The starting design is a 64-residue minibinder that the model cannot place with confidence on its target, a NUDIX hydrolase from Chloroflexota. All structures and binding effects here are predictions from computer-built interfaces, not measurements.

Target: MSSLTSFLARLRDRTLRRRKVAPKAKALLWDDSGAILLIKHPLETQWRLPGGFAAVDESVYDAVLRTIRELTGLQAINPIPIARVDESQFRPDAMYGDFFQMYATLFLVTRWEGDLRPVDINWGVRFFPGDRMPPNLHDEVSHALKALRAFEKTGMMQTY

Starting design: MNYIAQFLMKQLPENEKKLFKALRKSKVVSPEGMRKVFKENGFSEEDYEEKKDLFLFLLLIVYN

The predicted pose of the binder on its target:
Amino acid sequence: MSSLTSFLARLRDRTLRRRKVAPKAKALLWDDSGAILLIKHPLETQWRLPGGFAAVDESVYDAVLRTIRELTGLQAINPIPIARVDESQFRPDAMYGDFFQMYATLFLVTRWEGDLRPVDINWGVRFFPGDRMPPNLHDEVSHALKALRAFEKTGMMQTY
Amino acid sequence: MNYIAQFLMKQLPENEKKLFKALRKSKVVSPEGMRKVFKENGFSEEDYEEKKDLFLFLLLIVYN
């Protein structure tokens, strides 16, 4: 039995099936041409939205600013919250979902400064035009785009 | 450190907590890099083969 399998078994025993709430922030960040910023961790195969978990005593607003800067080198300006997301519905996050209730705030970012400087040379960090989206795209991206369209039509915070 | 990382760290023995911190500091992105950090922190090649998937999982949690 691998250490991961054993670890997960111990975690299940210790939590007694009680899930911990884990706040996250993520962003739909656009350039002037309508391209979307995506990232790809070197240990993963899919492109996804920039974002991450909030630190202790960090708001999701501050978390989205920090994670964009750390991952991409960009300074986001005035991110606008547009949706609350239950991330347990997405793979690969479903593995974590047995132990964590992961809620993200999705932010819209249309203003930013700086030049792309990936956190590490091995990370994928790129703007993708809508007609040239990468083939291995995390399901969260299509759901986030749907939420943006609904936000644009209603002016209201989405939940999904 | 986020809430998830803090919770998961509590489940590790001390030598593995040190290993995880070293892996994070080195910004490991490859199996070769992971193996090197394991060795530098007192873990054998056999330990690496047994534990690599656990530490890959933990590293991805921090960045998600």

Each mutant is made from and compared with the reference, the best design so far. All changes are to the binder, and target residues are marked as such.

Problem. Arginine in place of Lys51 and isoleucine in place of Tyr63 alter helix 4, where neither residue has a defined partner. What happens?

Solution. Predicted binding is about the same. The placement remains uncertain, and neither change is kept.

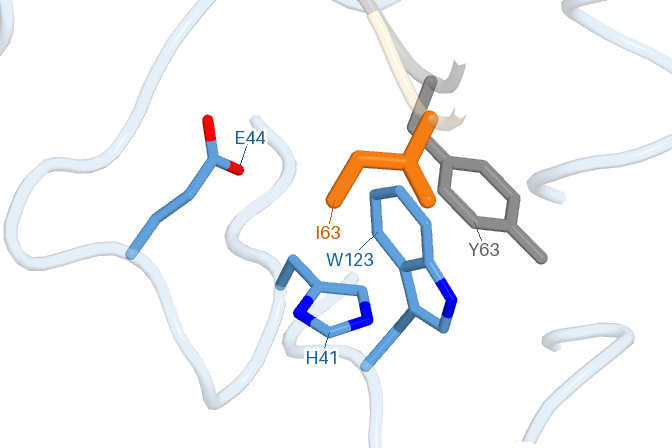
Isoleucine in place of Tyr63 with target His41, Glu44 and Trp123, showing the old side chain in gray, the new in orange and target residues in blue. Dashes in these pictures mark polar contacts in a single prediction; the text counts only contacts that most of the models share.

Problem. What follows from phenylalanine in place of Leu8, in helix 1, and serine in place of the terminal Asn64, neither of which has known contacts?

Solution. The mutant is far more likely to bind, by the model, and becomes the reference. Phe8 nestles among target Phe7, Leu11, Tyr96, Phe99 and Phe100, while Ser64 lies against target Phe53 and hydrogen-bonds to it, backbone to backbone. A larger ring plausibly suits that greasy patch, though the two changes share the credit.

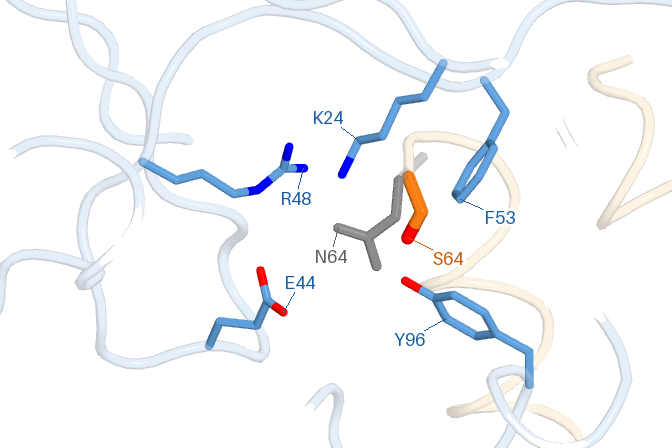
Serine in place of Asn64, with target Arg48, Phe53 and Tyr96.

Problem. Phe8 occupies that aromatic patch, and Leu60 of helix 4 touches target His41 and Glu44. How does tyrosine in place of each fare?

Solution. Predicted binding is much weaker, and the binder loses its defined placement. Burying a hydroxyl at position 8 or crowding position 60 could be responsible.

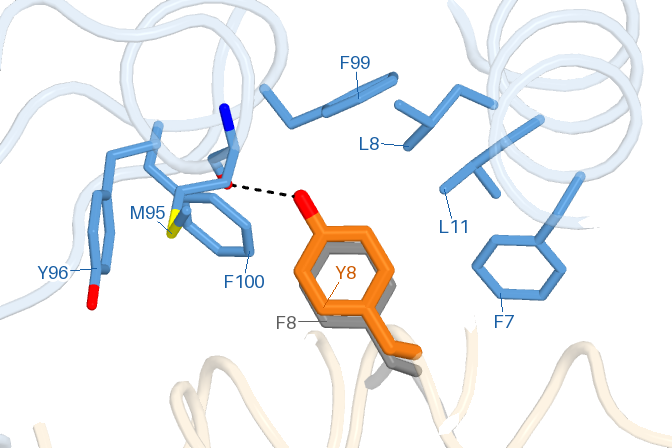
Tyrosine in place of Phe8, with target Phe7, Tyr96 and Phe100.

Problem. Asn2 rests on target Phe53. What does leucine in place of Asn2 do, together with valine in place of Leu60?

Solution. The modelled interaction gets weaker. Leu2 only grazes target Arg66, and Val60 shifts to target Pro42 and Trp123. Binder Tyr3 loses its backbone hydrogen bond to target Ala54, suggesting that the start of the chain has slipped.

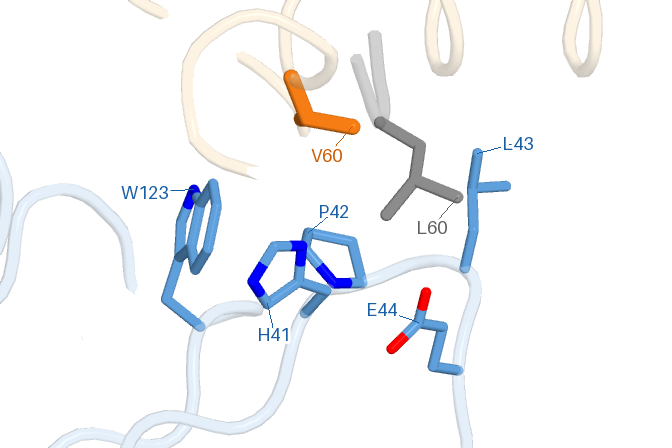
Valine in place of Leu60, with target His41, Pro42, Glu44 and Trp123.

Problem. Ile4 in helix 1 touches target Phe53, Tyr96 and Phe100, and Glu50 in helix 4 shares a backbone hydrogen bond with target Ser3. What of glutamine in place of Ile4, arginine in place of Glu50 and leucine in place of Asn2?

Solution. These changes are expected to reduce affinity sharply, and no reliable placement remains. A polar amide among aromatic rings is one possible cause.

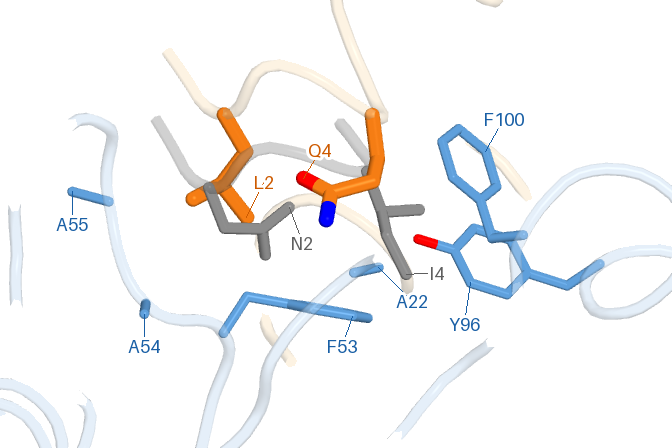
Glutamine in place of Ile4 and leucine in place of Asn2, with target Phe53, Tyr96 and Phe100.

Problem. Loop residue Val29 has no lasting partner. What comes of threonine in place of Val29 and valine in place of Ile4?

Solution. Predicted binding is essentially unchanged, so the reference stands. Val4 keeps the same aromatic neighbours, and Thr29 meets target Leu43. A smaller hydrophobic side chain seems sufficient at position 4.

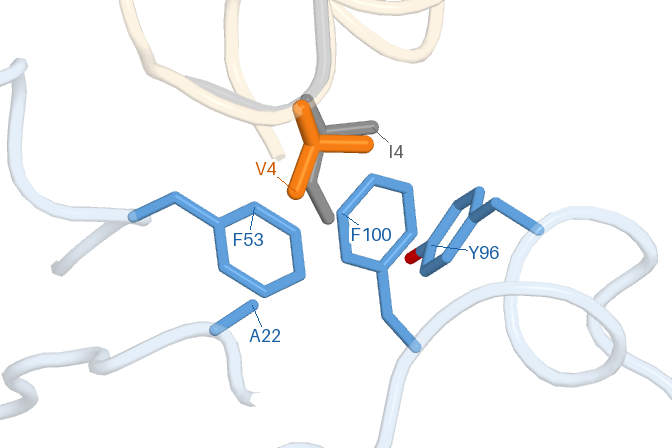
Valine in place of Ile4, with target Phe53, Tyr96 and Phe100.

Problem. Loop residue Leu12 touches target Phe7, and Asp53 in helix 4 touches target Leu4. What if valine in place of Ile4 comes with alanine in place of Leu12 and glutamate in place of Asp53?

Solution. The combination is predicted to weaken binding. Glu53 hydrogen-bonds to target Ser2, but Ala12 has no steady partner, Val4 loses target Tyr96, and Tyr3 loses its backbone bond. Since Val4 was tolerated before, suspicion falls on the other changes.

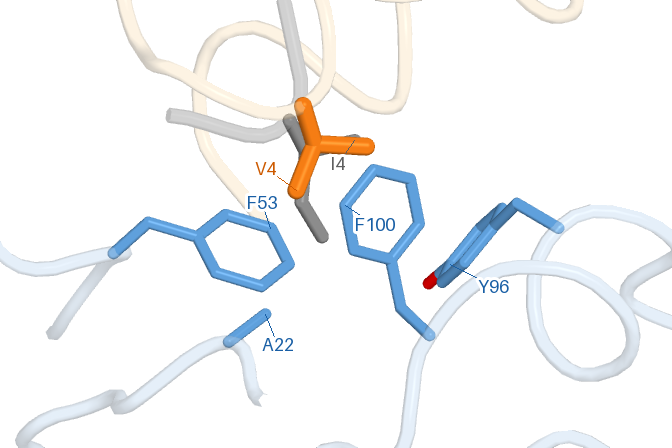
Valine in place of Ile4, with target Ala22, Phe53 and Tyr96.

Problem. Besides its bond to target Ala54, Tyr3 lies against target Val56 and Phe100. Further along helix 1, Gln11 touches target Phe7 and Leu11. How do arginine in place of Tyr3 and methionine in place of Gln11 compare?

Solution. By the model, this mutant is less likely to bind. Met11 keeps the same partners, but Arg3 merely brushes the target around Ala22 and Val56, without the backbone bond. A flexible, charged chain probably fits there less well than a ring.

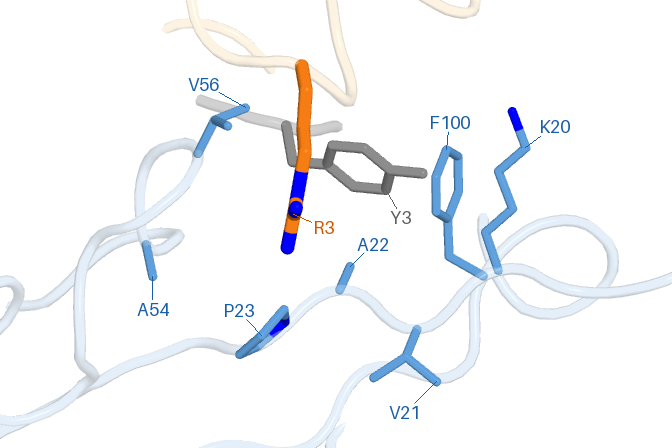
Arginine in place of Tyr3, with target Ala54, Val56 and Phe100.

Problem. What is the effect of histidine in place of Leu12, beside target Phe7, and isoleucine in place of Leu60, beside target His41 and Glu44?

Solution. Predicted binding is weaker. His12 still reaches target Phe7, but Ile60 holds no steady contact, and Tyr3 again loses its backbone bond. Like valine, isoleucine branches near the backbone, which may suit this helical site poorly.

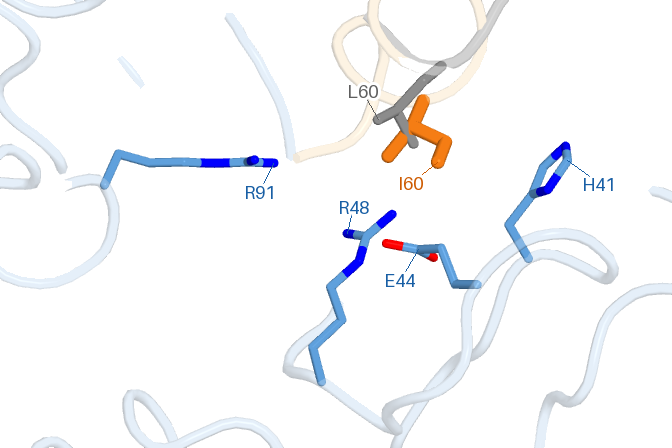
Isoleucine in place of Leu60, with target His41 and Glu44.

Problem. Loop residue Lys27 grazes target Asp120, Ile61 in helix 4 touches target Tyr96, and Ser64 bonds to target Phe53. What about tyrosine in place of Lys27, tryptophan in place of Ile61 and valine in place of Ser64?

Solution. The modelled interaction gets far weaker, with no dependable placement. Tryptophan may overfill its site, but the changes cannot be separated.

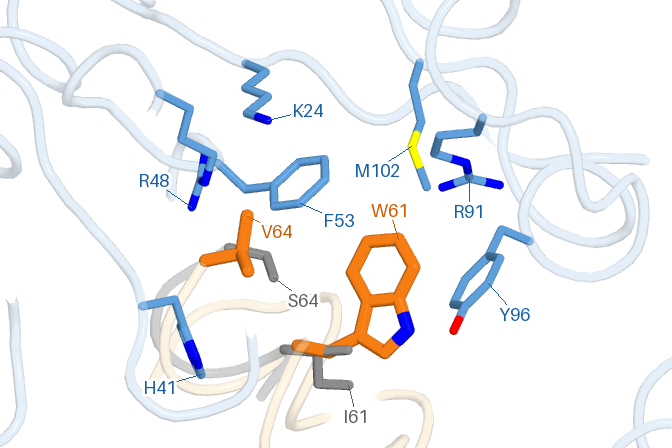
Valine in place of Ser64 and tryptophan in place of Ile61, with target Phe53 and Tyr96.

Problem. Tyr63 touches target Leu71, Val119 and Trp123, and its backbone hydrogen-bonds to target Arg48. How does glutamate in place of Tyr63 perform with asparagine in place of Gln11?

Solution. The pair is expected to reduce affinity. Asn11 keeps the old partners. Glu63 hydrogen-bonds to target His41 and stays by Trp123, but gives up the rest, probably a poor trade for the ring's hydrophobic contacts.

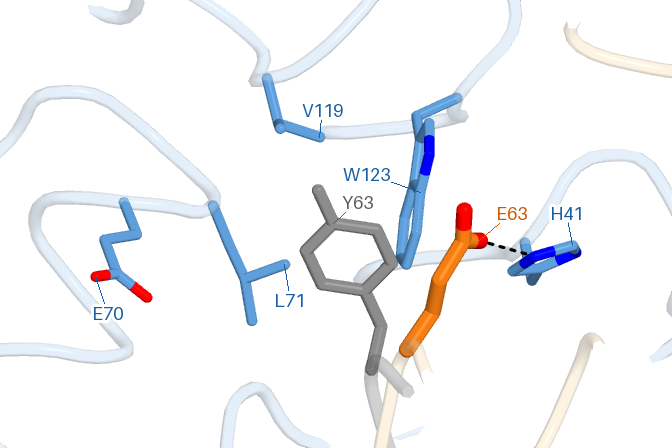
Glutamate in place of Tyr63, with target His41, Leu71 and Trp123.

Problem. Leu54 in helix 4 touches target Leu4 and Phe7, near the partners of Leu12 and Glu50. What results from isoleucine in place of Leu12 and alanine in place of both Glu50 and Leu54?

Solution. The mutant is much less likely to bind, by the model, which can no longer position it reliably. Trimming Leu54 may leave too little grip on the target's first helix.

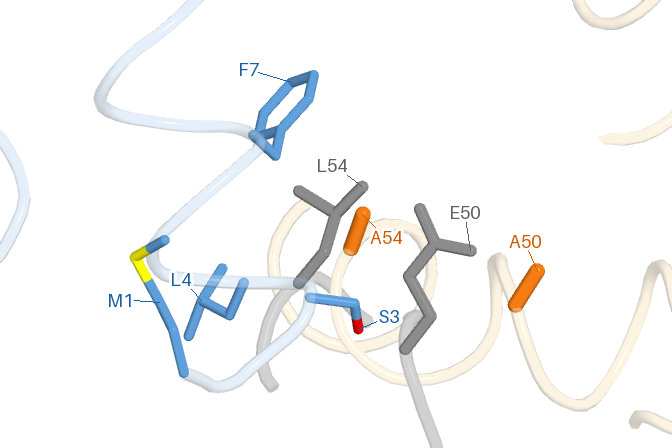
Alanine in place of Leu54 and Glu50, with target Ser3, Leu4 and Phe7.

Problem. In helix 4, Asp53 touches target Leu4 and Leu56 touches target Leu43. What do leucine in place of Asp53, phenylalanine in place of Leu56 and glutamate in place of Ser64 bring?

Solution. Together they are predicted to weaken binding. Leu53 and Phe56 keep those partners. Glu64 gains salt bridges to target Lys24 and Arg91 but sits near the like-charged target Glu44, while Tyr3 and Tyr63 lose their backbone bonds. These costs may outweigh the salt bridges.

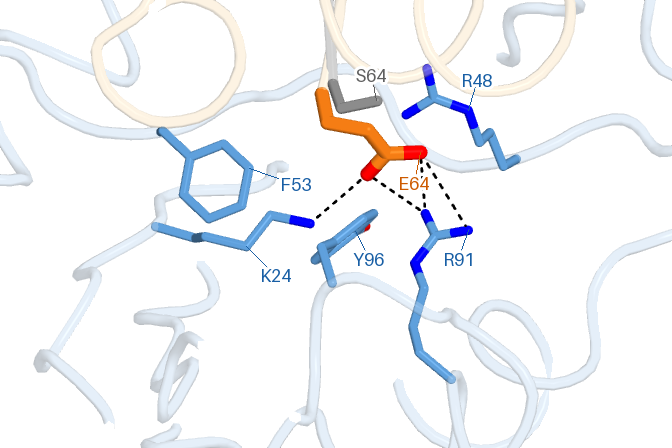
Glutamate in place of Ser64, with target Lys24, Phe53 and Arg91.

Problem. Ile4 and Gln11 face the target's hydrophobic patch, and Lys27 skims target Asp120. How do valine in place of Ile4, asparagine in place of Gln11 and histidine in place of Lys27 fare?

Solution. Predicted binding is stronger, and this mutant becomes the reference. Val4 retains its aromatic neighbours, Asn11 adds a hydrogen bond to target Arg14, and His27 settles against target Asp120. The last two contacts may explain the gain, though neither is isolated.

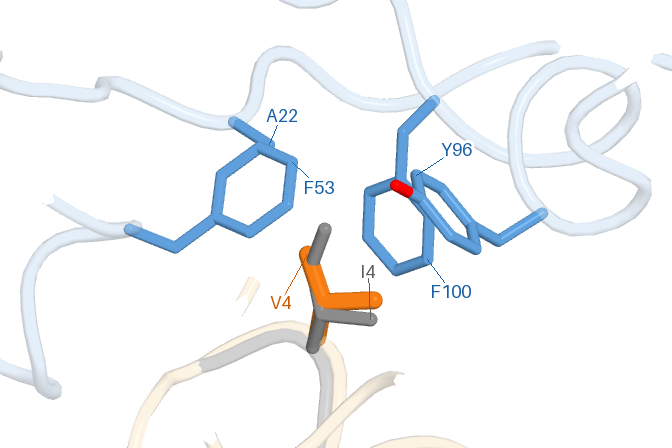
Valine in place of Ile4, with target Phe53, Tyr96 and Phe100.

Problem. Binder Phe7, in helix 1, touches the target's Phe99 and Phe100, and Glu50 bonds to target Ser3. What of glycine in place of Phe7 and leucine in place of Glu50?

Solution. The modelled interaction gets much weaker, and the placement becomes uncertain. Glycine removes a ring and may loosen the helix. Every replacement of Glu50 has also accompanied a lost placement, which its backbone contact does not explain.

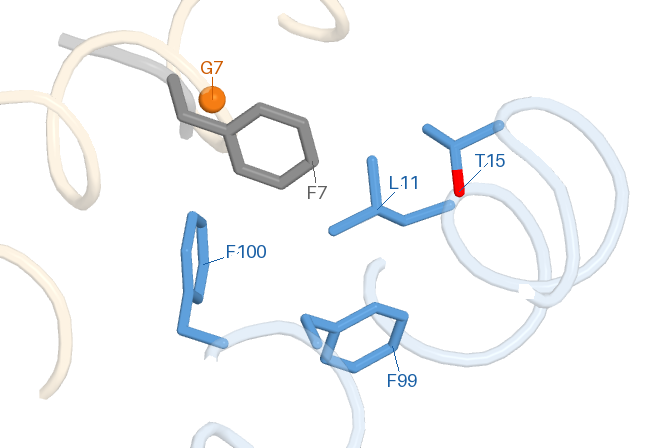
Glycine in place of Phe7, with target Thr15, Phe99 and Phe100.

Problem. His27 rests on target Asp120, and Leu56 on target Leu43. What happens with asparagine in place of His27 and phenylalanine in place of Leu56?

Solution. Predicted binding is far weaker. Asn27 hydrogen-bonds to target Asp120, Phe56 stays on target Leu43, and Val29 moves from target Leu43 to Asn122. These modest shifts do not explain so large a drop.

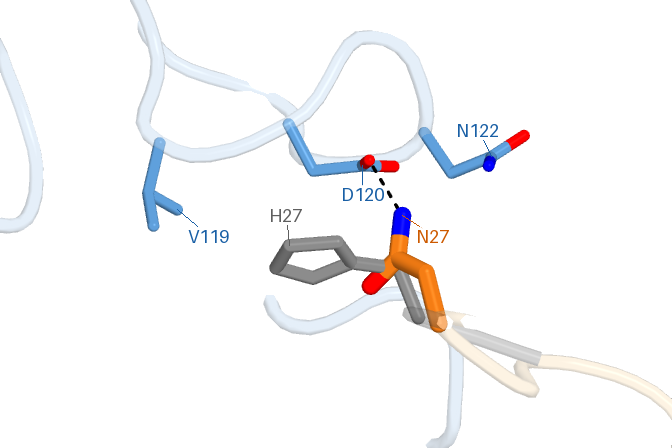
Asparagine in place of His27, with target Val119, Asp120 and Asn122.

Problem. Asn41 in helix 3 has no steady partner, and Leu59 in helix 4 lightly brushes target His41 and Leu43. What do histidine in place of Asn41 and methionine in place of Leu59 do?

Solution. They are expected to enhance affinity, and both enter the reference. The new histidine has no steady partner either, but the backbone of Met59 hydrogen-bonds to target His41. Flexible methionine may let the helix sit closer.

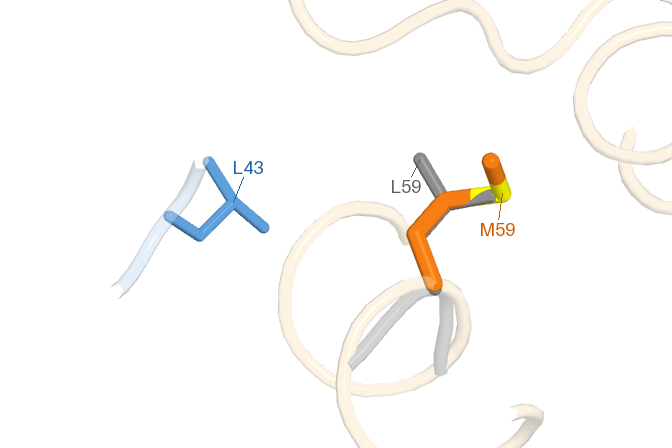
Methionine in place of Leu59, with target Leu43.

Problem. Asn2 touches target Phe53, while Asn11 touches target Phe7 and Leu11 and bonds to target Arg14. How do leucine in place of Asn2 and alanine in place of Asn11 fare?

Solution. The changes are predicted to weaken binding greatly. Ala11 keeps only target Phe7, Leu2 moves to target Ala55, and Tyr3 loses its backbone bond. Helix 1 probably loses support at both ends.

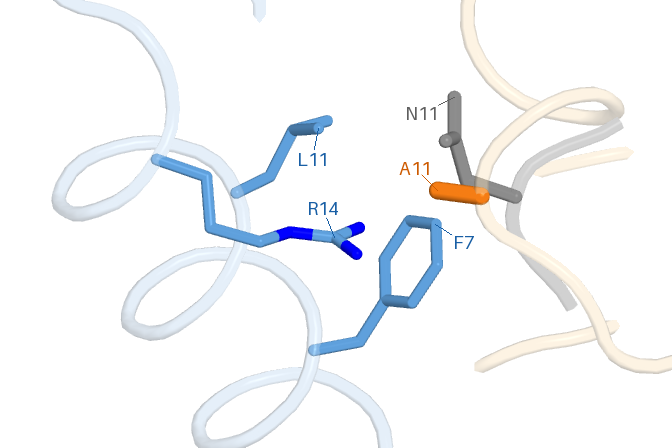
Alanine in place of Asn11, with target Phe7, Leu11 and Arg14.

The best design overall carries Val4, Phe8, Asn11, His27, His41, Met59 and Ser64. It is confidently placed, and its predicted binding is far stronger than that of the starting design.

Final design: MNYVAQFFMKNLPENEKKLFKALRKSHVVSPEGMRKVFKEHGFSEEDYEEKKDLFLFLMLIVYS

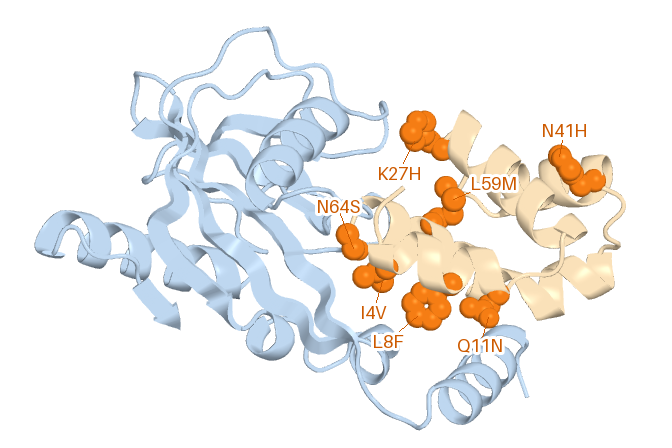
The final complex, with the target in pale blue, the binder in pale orange and side chains differing from the start as orange spheres.

The predictions favor a hydrophobic face on helix 1, with rings at binder positions 3, 7 and 8 and valine or isoleucine at 4, set against target Phe7, Leu11, Phe53, Tyr96, Phe99 and Phe100. Helix 4 extends it with Leu54, Phe57 and Ile61, and holds the region around target His41 and Trp123 with Leu56, Met59, Leu60 and Tyr63. At the edges they favor asparagine at 11 for target Arg14, histidine at 27 for target Asp120 and a small serine at 64, along with the backbone bonds from Tyr3 and Ser64 to target Ala54 and Phe53.

Although every mutant combines changes, the predictions argue against polar groups at 4 or 8, charges at 3, 63 or 64, leucine at 2, phenylalanine at 56, and replacing Phe7, Leu12, Glu50 or Leu60. A new hydrogen bond or salt bridge seems a poor bargain when it costs existing packing or backbone bonds.